The starting design was a 116-residue nanobody set against universal stress protein F from Alphaproteobacteria, or possibly one domain of that protein. All three of its CDR loops reached a largely helical patch of the target.

Target sequence: MATKILLPIDHTDDRSWKLALPVALEQAKFYGAELHAVAVIPEIILLPNLPANYGAGAKDHVRNAVQAILDHGNASDVQVHVEEGSVYREILKLAYKDGFDLIVMASTKGDFPNYEIGPNLARVVRNAHCTVMVVRDQSR

Starting design: QVQLQESGGGLVQPGGSLRLSCAASGDIDDIRDMGWYRQSPGKQRELVATIDYFGNTNHVYSVKGRFTISRENAKNAWYLQMNSLKPEDTGVYYCHALAYDGEDSWGQGTQVTVSS

The predicted pose of the binder on its target:
Amino acid sequence: MATKILLPIDHTDDRSWKLALPVALEQAKFYGAELHAVAVIPEIILLPNLPANYGAGAKDHVRNAVQAILDHGNASDVQVHVEEGSVYREILKLAYKDGFDLIVMASTKGDFPNYEIGPNLARVVRNAHCTVMVVRDQSR
Amino acid sequence: QVQLQESGGGLVQPGGSLRLSCAASGDIDDIRDMGWYRQSPGKQRELVATIDYFGNTNHVYSVKGRFTISRENAKNAWYLQMNSLKPEDTGVYYCHALAYDGEDSWGQGTQVTVSS
Repeated sequence: MATKILLPIDHTDDRSWKLALPVALEQAKFYGAELHAVAVIPEIILLPNLPANYGAGAKDHVRNAVQAILDHGNASDVQVHVEEGSVYREILKLAYKDGFDLIVMASTKGDFPNYEIGPNLARVVRNAHCTVMVVRDQSR
Repeated sequence: QVQLQESGGGLVQPGGSLRLSCAASGDIDDIRDMGWYRQSPGKQRELVATIDYFGNTNHVYSVKGRFTISRENAKNAWYLQMNSLKPEDTGVYYCHALAYDGEDSWGQGTQVTVSS
């Protein structure tokens, strides 16, 4: 029985949430569970002209973008986490440290001839301490 | 990557005590679980004790009550307090870390010898 559900969102790719967010909301409602979202930004490579506070501003931009997605999806109460680092590692780390017992995650490569899954999803599924629900786009 | 360095091994008489230490460096935020393994001559490496991120410990039956694993997060270190040592505890003791992505890291080992 799930009590805390984690939904990774990439705000730049609506395939990461367009189907997975409704599924996560239904799971949270069914179990009476907390739903949290996580966005992971890559480690900021220092470019010569980046502002001194670029990292903090980048997190704020991502948080606001994820919040807007959640607001439009009738999910304004979902807690948002923004982490910096490797996508799959930060998902796994947050899920373990904060006691998530279900990860709901989209397959962002739905047109694979051999039903391949993306590299971040594959690593999360392989290494998660908890249940992973993979939401596929069945339009193909 | 995580680098691990053991210390504290040595020669001790039966009934004696030793404290093993493991210091971690590198990508230490990636460490989920920590542990100690040992390898006796002619045998495969075997688990001795583990401690997870939350402080939960597990000790194999043969060392319960005699060995205690602990961690010190401020120093990125974990320890194996070994009391009431027996000749069968002789072996090379390896520090171990498990990352959140399933990757293992090992120390080079420290010799523990229990003999009169």

Numbering runs sequentially along each chain, not by an antibody scheme. In CDR1, the binder's Asp29 made a backbone hydrogen bond to the target's Lys93, and Asp30 formed salt bridges with Arg89 and Lys93. The binder's Arg32 lay against the target's Tyr96, while Tyr53 and Phe54 of CDR2 covered Tyr96 and Lys97. From CDR3, Tyr100 rested along the same target helix and Asp101 reached Tyr88, Arg89 and Asn127. Every complex described here was modeled, and every binding outcome was a prediction from those models, not a measurement. Edits always refer to the binder, and each trial was compared with the working design, the best one up to that point.

Trial 1 changed glycine 102 to tyrosine in CDR3, where the glycine only grazed the target's Asn127. Predicted binding was about the same, and the edit was not kept. The ring packed on Asn127, while the binder's Asp101 lost its backbone hydrogen bond to that residue and gained a hydrogen bond to the target's Tyr88. These changes may have canceled out.

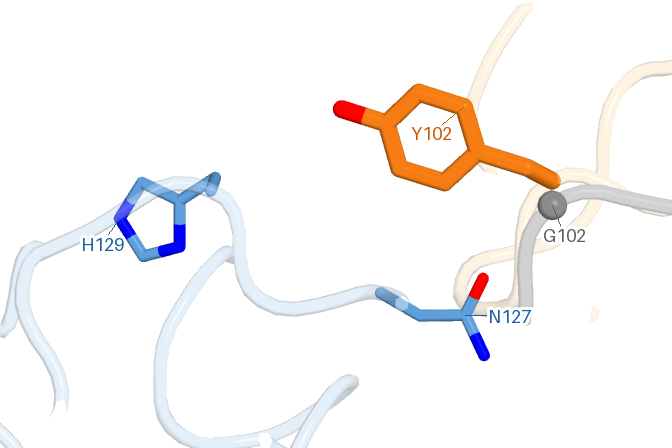
Glycine 102 to tyrosine near the target's Asn127 and His129, with the old side chain gray, the new one orange and target residues blue. Each close-up shows one of several predicted models, with close polar atoms joined by dashes; a bond that most other predictions lack is treated as absent in the text.

Trial 2 changed arginine 32 to phenylalanine, replacing the residue that lay against the target's Tyr96. The variant was predicted to bind far worse and was dropped. It had no reliable pose from which to read contacts. Arginine offers a flexible chain and a positive charge that can interact with an aromatic face, and a rigid, neutral ring perhaps could not stand in for that.

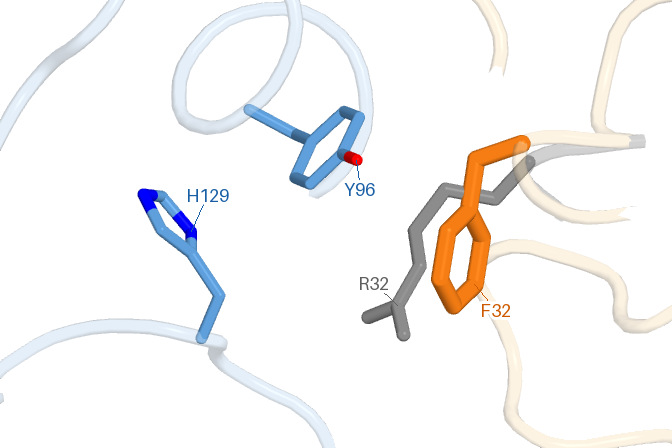
Arginine 32 to phenylalanine, overlaid on the earlier pose near the target's Tyr96 and His129.

Trial 3 changed tyrosine 100 to glycine and glycine 102 to glutamate. The tyrosine had covered the target's Leu92, Lys93, Tyr96 and Lys97, and the glycine had skimmed Asn127. Together the edits were expected to hurt greatly and were discarded. The binder could not be placed with confidence. Removing a broadly packed ring was a plausible cause, though the glutamate could have contributed.

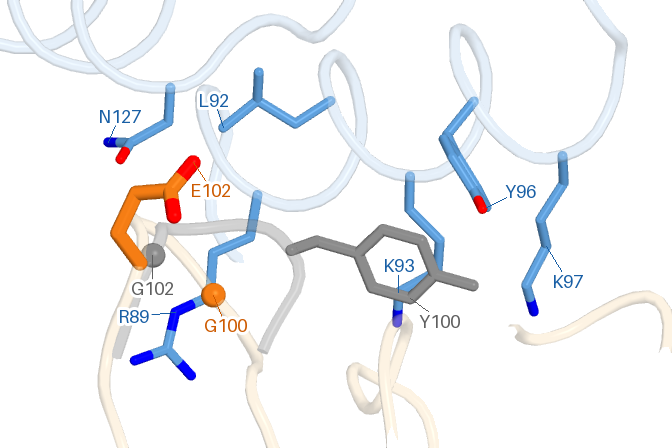
Tyrosine 100 to glycine and glycine 102 to glutamate, overlaid on the earlier pose near the target's Leu92, Tyr96 and Asn127.

Trial 4 changed arginine 32 to tryptophan and glutamate 103 to tryptophan. The arginine packed on the target's Tyr96, and the glutamate, in CDR3, barely reached Arg89. This variant was predicted to bind much worse and was set aside. Its pose was uncertain, and either bulky ring, or the charges they displaced, could have been responsible.

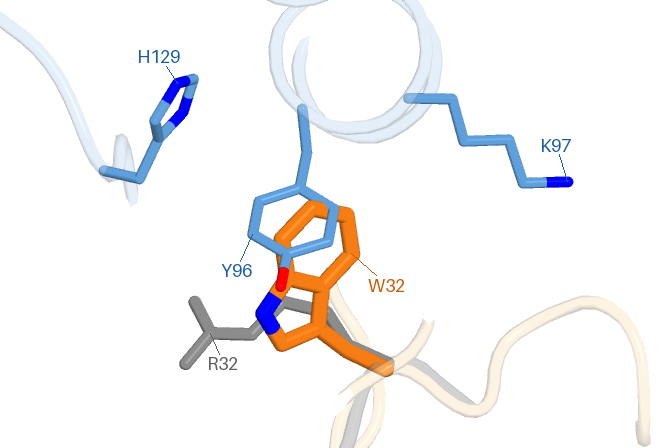
Arginine 32 to tryptophan, overlaid on the earlier pose near the target's Tyr96, Lys97 and His129.

Trial 5 changed tyrosine 53 to phenylalanine and aspartate 101 to serine. The tyrosine sat on the target's Tyr96 and Lys97, while the aspartate packed on Tyr88, paired with Arg89 and made a backbone hydrogen bond to Asn127. The edits were expected to hurt severely and were not retained. No dependable arrangement emerged, and the effects of losing a hydroxyl and a charge could not be separated.

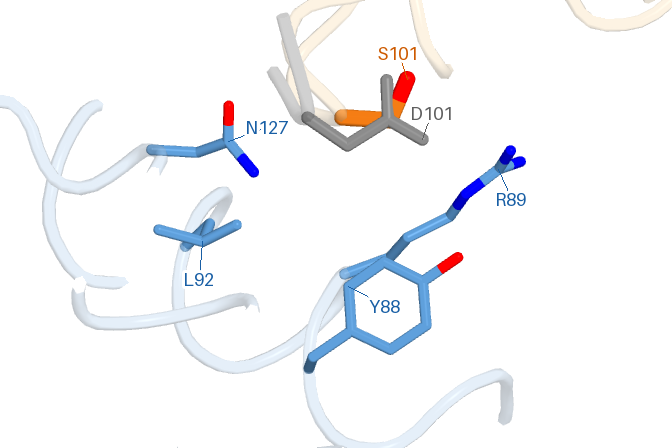
Aspartate 101 to serine, overlaid on the earlier pose near the target's Tyr88, Arg89 and Asn127.

Trial 6 changed arginine 32 to methionine and glycine 102 to glutamine, at the contacts with the target's Tyr96 and Asn127. Predicted binding was far worse, so neither was kept. The model gave no trustworthy placement. Methionine is flexible but uncharged, which fitted a role for arginine's charged tip without ruling out harm from the glutamine.

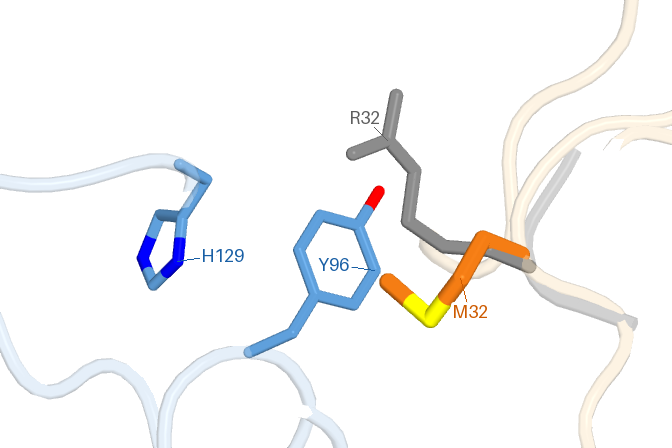
Arginine 32 to methionine, overlaid on the earlier pose near the target's Tyr96 and His129.

Trial 7 changed tyrosine 53 to arginine and aspartate 101 to asparagine. The former had touched the target's Tyr96 and Lys97, the latter Tyr88, Arg89 and Asn127. The pair was expected to hurt badly and was dropped. The pose was unresolved. Both edits made the binder more positive opposite positive target residues, a possible source of trouble.

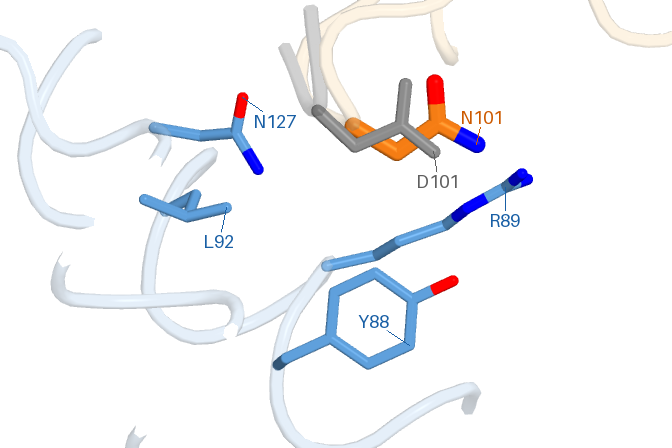
Aspartate 101 to asparagine, overlaid on the earlier pose near the target's Tyr88, Arg89 and Asn127.

Trial 8 changed aspartate 29 to leucine and arginine 32 to asparagine, at the backbone hydrogen bond to the target's Lys93 and the packing on Tyr96. The result was predicted to bind far worse, and the starting design remained the working design. There was no convincing pose. Like the other replacements of Arg32, asparagine lacked its charge, although the leucine's share was unknown.

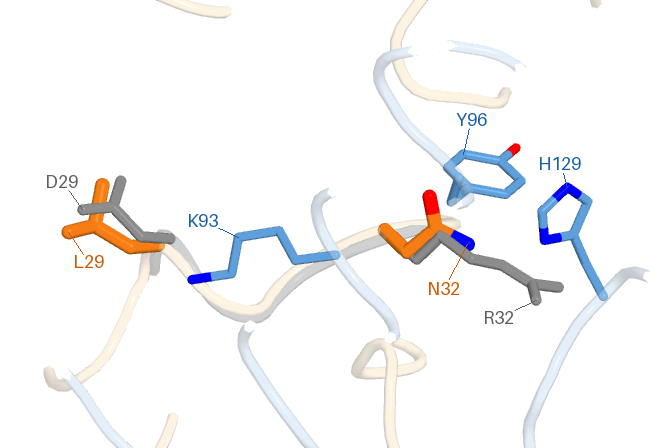
Aspartate 29 to leucine and arginine 32 to asparagine, overlaid on the earlier pose near the target's Lys93 and Tyr96.

Trial 9 changed aspartate 30 to tyrosine, where the aspartate formed salt bridges with the target's Arg89 and Lys93. The variant was predicted to bind better and became the working design. Tyr30 packed on the target's Arg89, Glu90 and Lys93, and hydrogen bonded to Glu90 and the backbone of Ser86. The binder's Asp27 gained a salt bridge with Arg89, while Tyr100 lost its packing on Lys97. Exposed salt bridges compete with water, so a ring that covered long side chains and also made hydrogen bonds probably offered more.

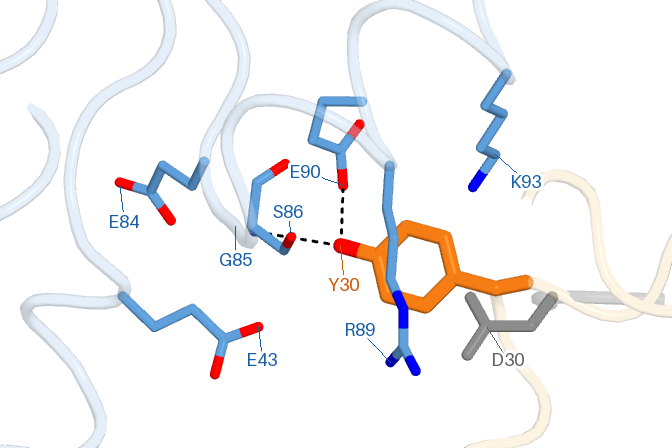
Aspartate 30 to tyrosine among the target's Ser86, Arg89, Glu90 and Lys93.

Trial 10 changed tyrosine 53 to tryptophan and glutamate 103 to methionine. The tyrosine packed on the target's Tyr96 and Lys97, and the glutamate by now formed a salt bridge with Arg89. These edits were expected to hurt greatly and were left out. The binder had no settled position, and either the larger ring or the missing acid might have been the cause.

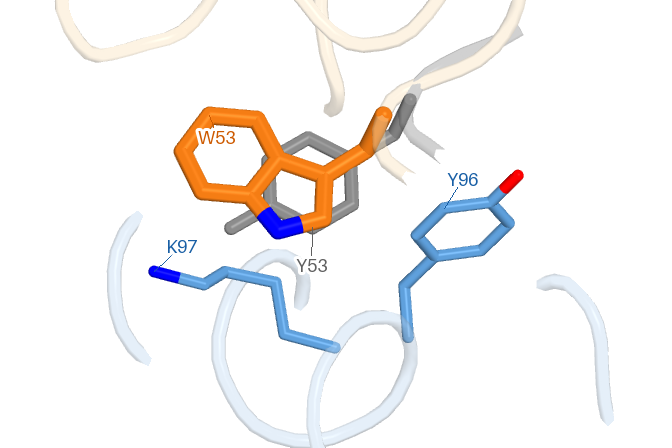
Tyrosine 53 to tryptophan beside the target's Tyr96 and Lys97.

Trial 11 changed aspartate 29 to glutamate and tyrosine 100 to phenylalanine. The aspartate made a backbone hydrogen bond to the target's Lys93, and the tyrosine packed on Leu92, Lys93 and Tyr96. The pair was expected to help, and both edits entered the working design. The new residues made the same contacts as the old, so the contacts did not explain the gain, and neither edit could be credited alone.

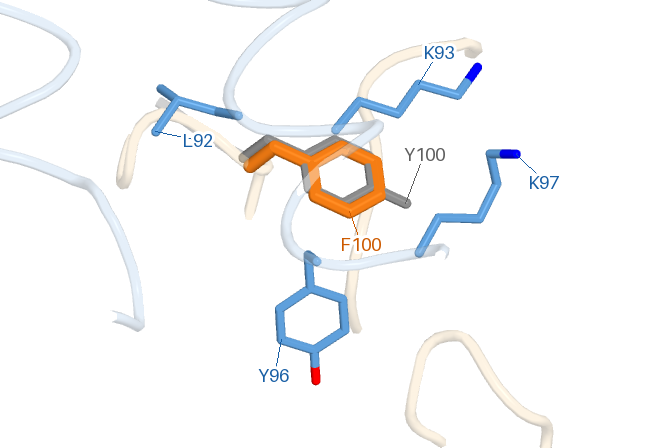
Tyrosine 100 to phenylalanine beside the target's Leu92, Lys93, Tyr96 and Lys97.

Trial 12 changed aspartate 27 to glutamate and aspartate 33 to tryptophan, both in CDR1. Asp27 paired with the target's Arg89, and Asp33 just brushed Tyr96. This variant was predicted to bind much worse and was discarded. Glu27 preserved the salt bridge, and Trp33 found no steady contact with the target. The large ring may have disturbed the binder's own loops, but the contacts left the loss unexplained.

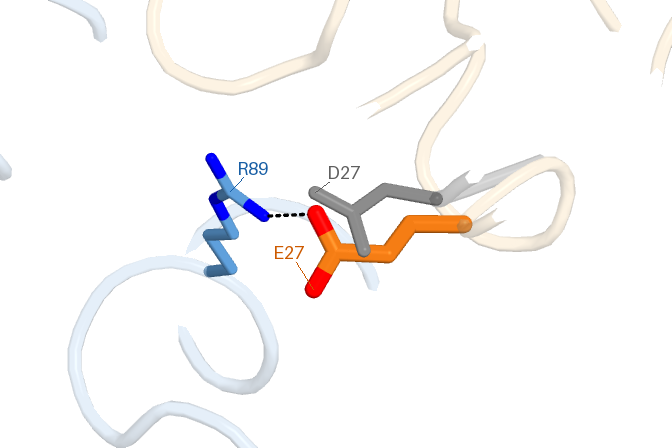
Aspartate 27 to glutamate beside the target's Arg89.

Trial 13 changed aspartate 27 to arginine and aspartate 101 to phenylalanine. Both aspartates paired with the target's Arg89, and Asp101 also contacted Tyr88 and Asn127. The edits were expected to make little difference and were not kept. Arg27 formed a salt bridge with the target's Glu43, and Phe101 packed on Tyr88 and Arg89 while keeping the backbone bond to Asn127. However, the binder's Glu29 came close to the like-charged Glu43, Tyr30 lost its bond to Ser86, and Phe100 lost its packing on Leu92. The gains and losses seemed to balance.

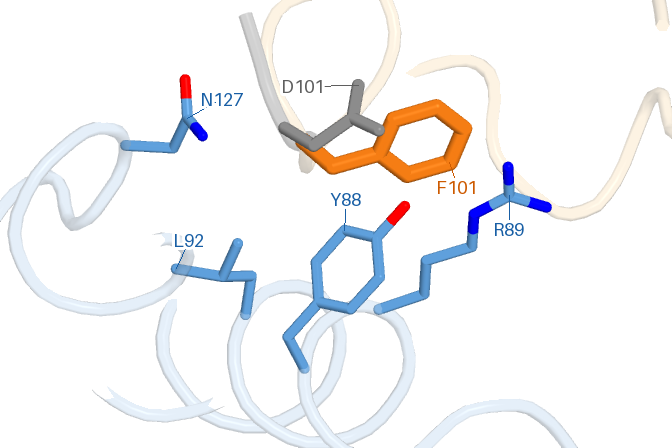
Aspartate 101 to phenylalanine near the target's Tyr88, Arg89, Leu92 and Asn127.

Trial 14 changed tyrosine 30 to histidine and tyrosine 53 to glutamine. Tyr30 packed on the target's Arg89 and Glu90 and hydrogen bonded to Ser86 and Glu90, while Tyr53 covered Tyr96 and Lys97. The variant was predicted to bind far worse and was dropped. No reliable pose was found. Smaller, more polar side chains may have given up too much packing at one or both sites.

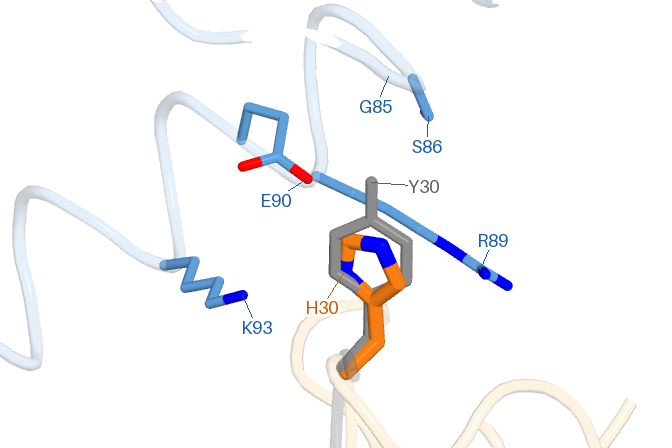
Tyrosine 30 to histidine near the target's Ser86, Arg89, Glu90 and Lys93.

Trial 15 changed arginine 32 to phenylalanine and aspartate 101 to histidine. The arginine lay on the target's Tyr96, and the aspartate contacted Tyr88, Arg89 and Asn127. The combination was expected to hurt severely and was not adopted. Its placement was uncertain. Phe32 alone had given a similar prediction in the starting design, so little could be learned about the histidine.

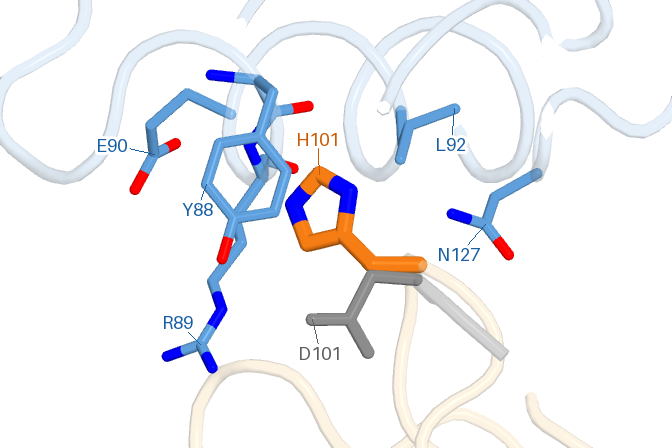
Aspartate 101 to histidine, overlaid on the earlier pose near the target's Tyr88, Arg89 and Asn127.

Trial 16 changed phenylalanine 100 to tryptophan, where the ring packed on the target's Leu92, Lys93 and Tyr96. Predicted binding was far worse, and the phenylalanine stayed. The variant had no dependable pose. Since both tyrosine and phenylalanine had been accommodated here, the double ring was probably too large or the wrong shape.

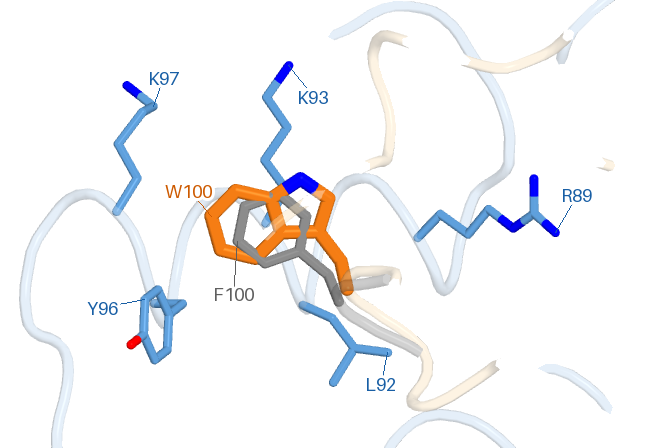
Phenylalanine 100 to tryptophan near the target's Leu92, Lys93 and Tyr96.

Trial 17 changed aspartate 27 to arginine and aspartate 101 to glycine. Each aspartate formed a salt bridge with the target's Arg89, and Asp101 also packed on Tyr88 and bonded through the backbone to Asn127. The variant was predicted to bind better and became the working design. Arg27 paired with the target's Glu43, though it sat near the like-charged Arg89. Gly101 kept the backbone bond, and the binder's Glu103 gained a hydrogen bond to Tyr88 and a salt bridge with Arg123. This variant differed from trial 13 only at position 101, so alongside Arg27, glycine was favored over phenylalanine. Its small size or flexibility may have let Glu103 move in.

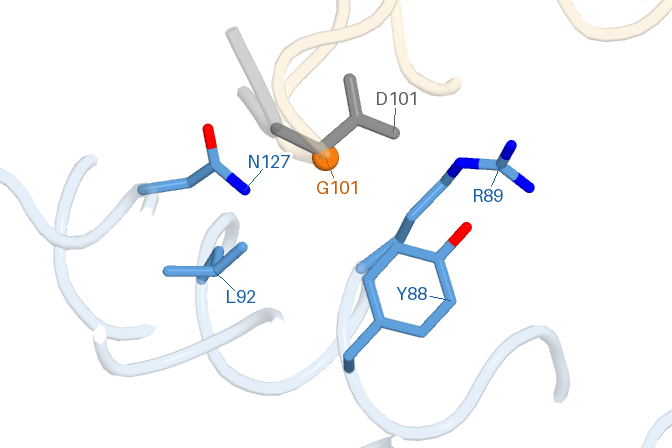
Aspartate 101 to glycine near the target's Tyr88, Arg89, Leu92 and Asn127.

Trial 18 changed glutamate 29 to methionine and phenylalanine 100 to tyrosine. The glutamate made a backbone hydrogen bond to the target's Lys93, and the phenylalanine packed on Leu92, Lys93 and Tyr96. The edits were expected to hurt greatly and were discarded. The binder could not be positioned reliably. Tyr100 had been tolerated earlier, which cast some suspicion on losing the acid at position 29, but neither edit was tested alone.

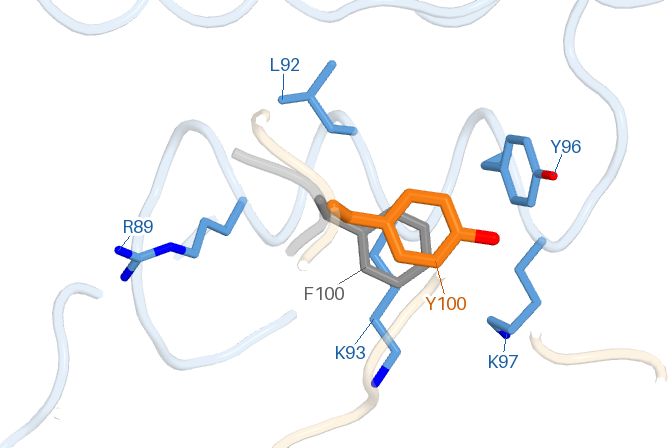
Phenylalanine 100 to tyrosine, overlaid on the earlier pose near the target's Leu92, Lys93 and Tyr96.

The best design overall came from trial 17 and differed from the start by Arg27, Glu29, Tyr30, Phe100 and Gly101. It was predicted to bind far better than the starting design, with moderate confidence in the modeled interface.

Final design: QVQLQESGGGLVQPGGSLRLSCAASGRIEYIRDMGWYRQSPGKQRELVATIDYFGNTNHVYSVKGRFTISRENAKNAWYLQMNSLKPEDTGVYYCHALAFGGEDSWGQGTQVTVSS

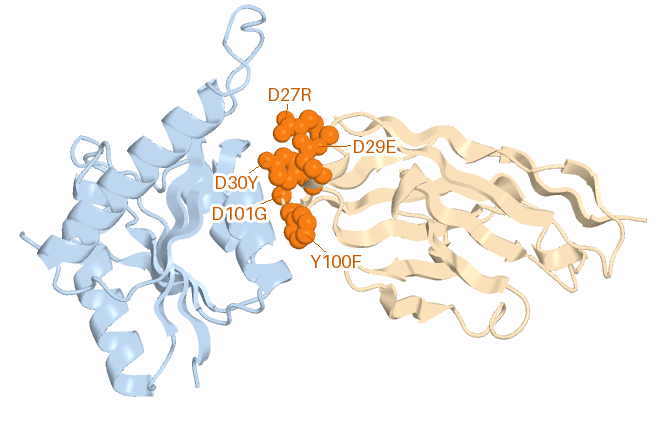
The whole final complex, with the target pale blue, the binder pale orange and side chains that differ from the start as orange spheres.

Against this target, the predictions favored aromatic packing along the helix from Tyr88 to Lys97, with polar contacts around it. The binder's position 30 did best with tyrosine, which lay on the target's Arg89 and Glu90 and hydrogen bonded to Ser86 and Glu90. Position 100 suited a single six-membered ring against Leu92, Lys93 and Tyr96. The binder's Arg32 covered the target's Tyr96, and Tyr53 and Phe54 covered Tyr96 and Lys97, although Tyr53 was only changed in pairs and Phe54 was never varied. Around these, the predictions favored an acid at position 29, arginine at 27 facing Glu43 together with glycine at 101, and glutamate at 103 reaching Tyr88, Arg89 and Arg123.

The clearest things to avoid were phenylalanine at 32 and tryptophan at 100, each expected to hurt greatly on its own. Every variant that replaced Arg32, Tyr53 or Glu103, or put a nonpolar residue at 29, was also predicted to bind far worse, as was the one carrying Trp33, though paired edits left most of that blame uncertain. The predictions did not favor keeping every salt bridge: all three starting or acquired aspartate pairings with the target's Arg89 were gone from the best design, which left Glu103 to meet that charge.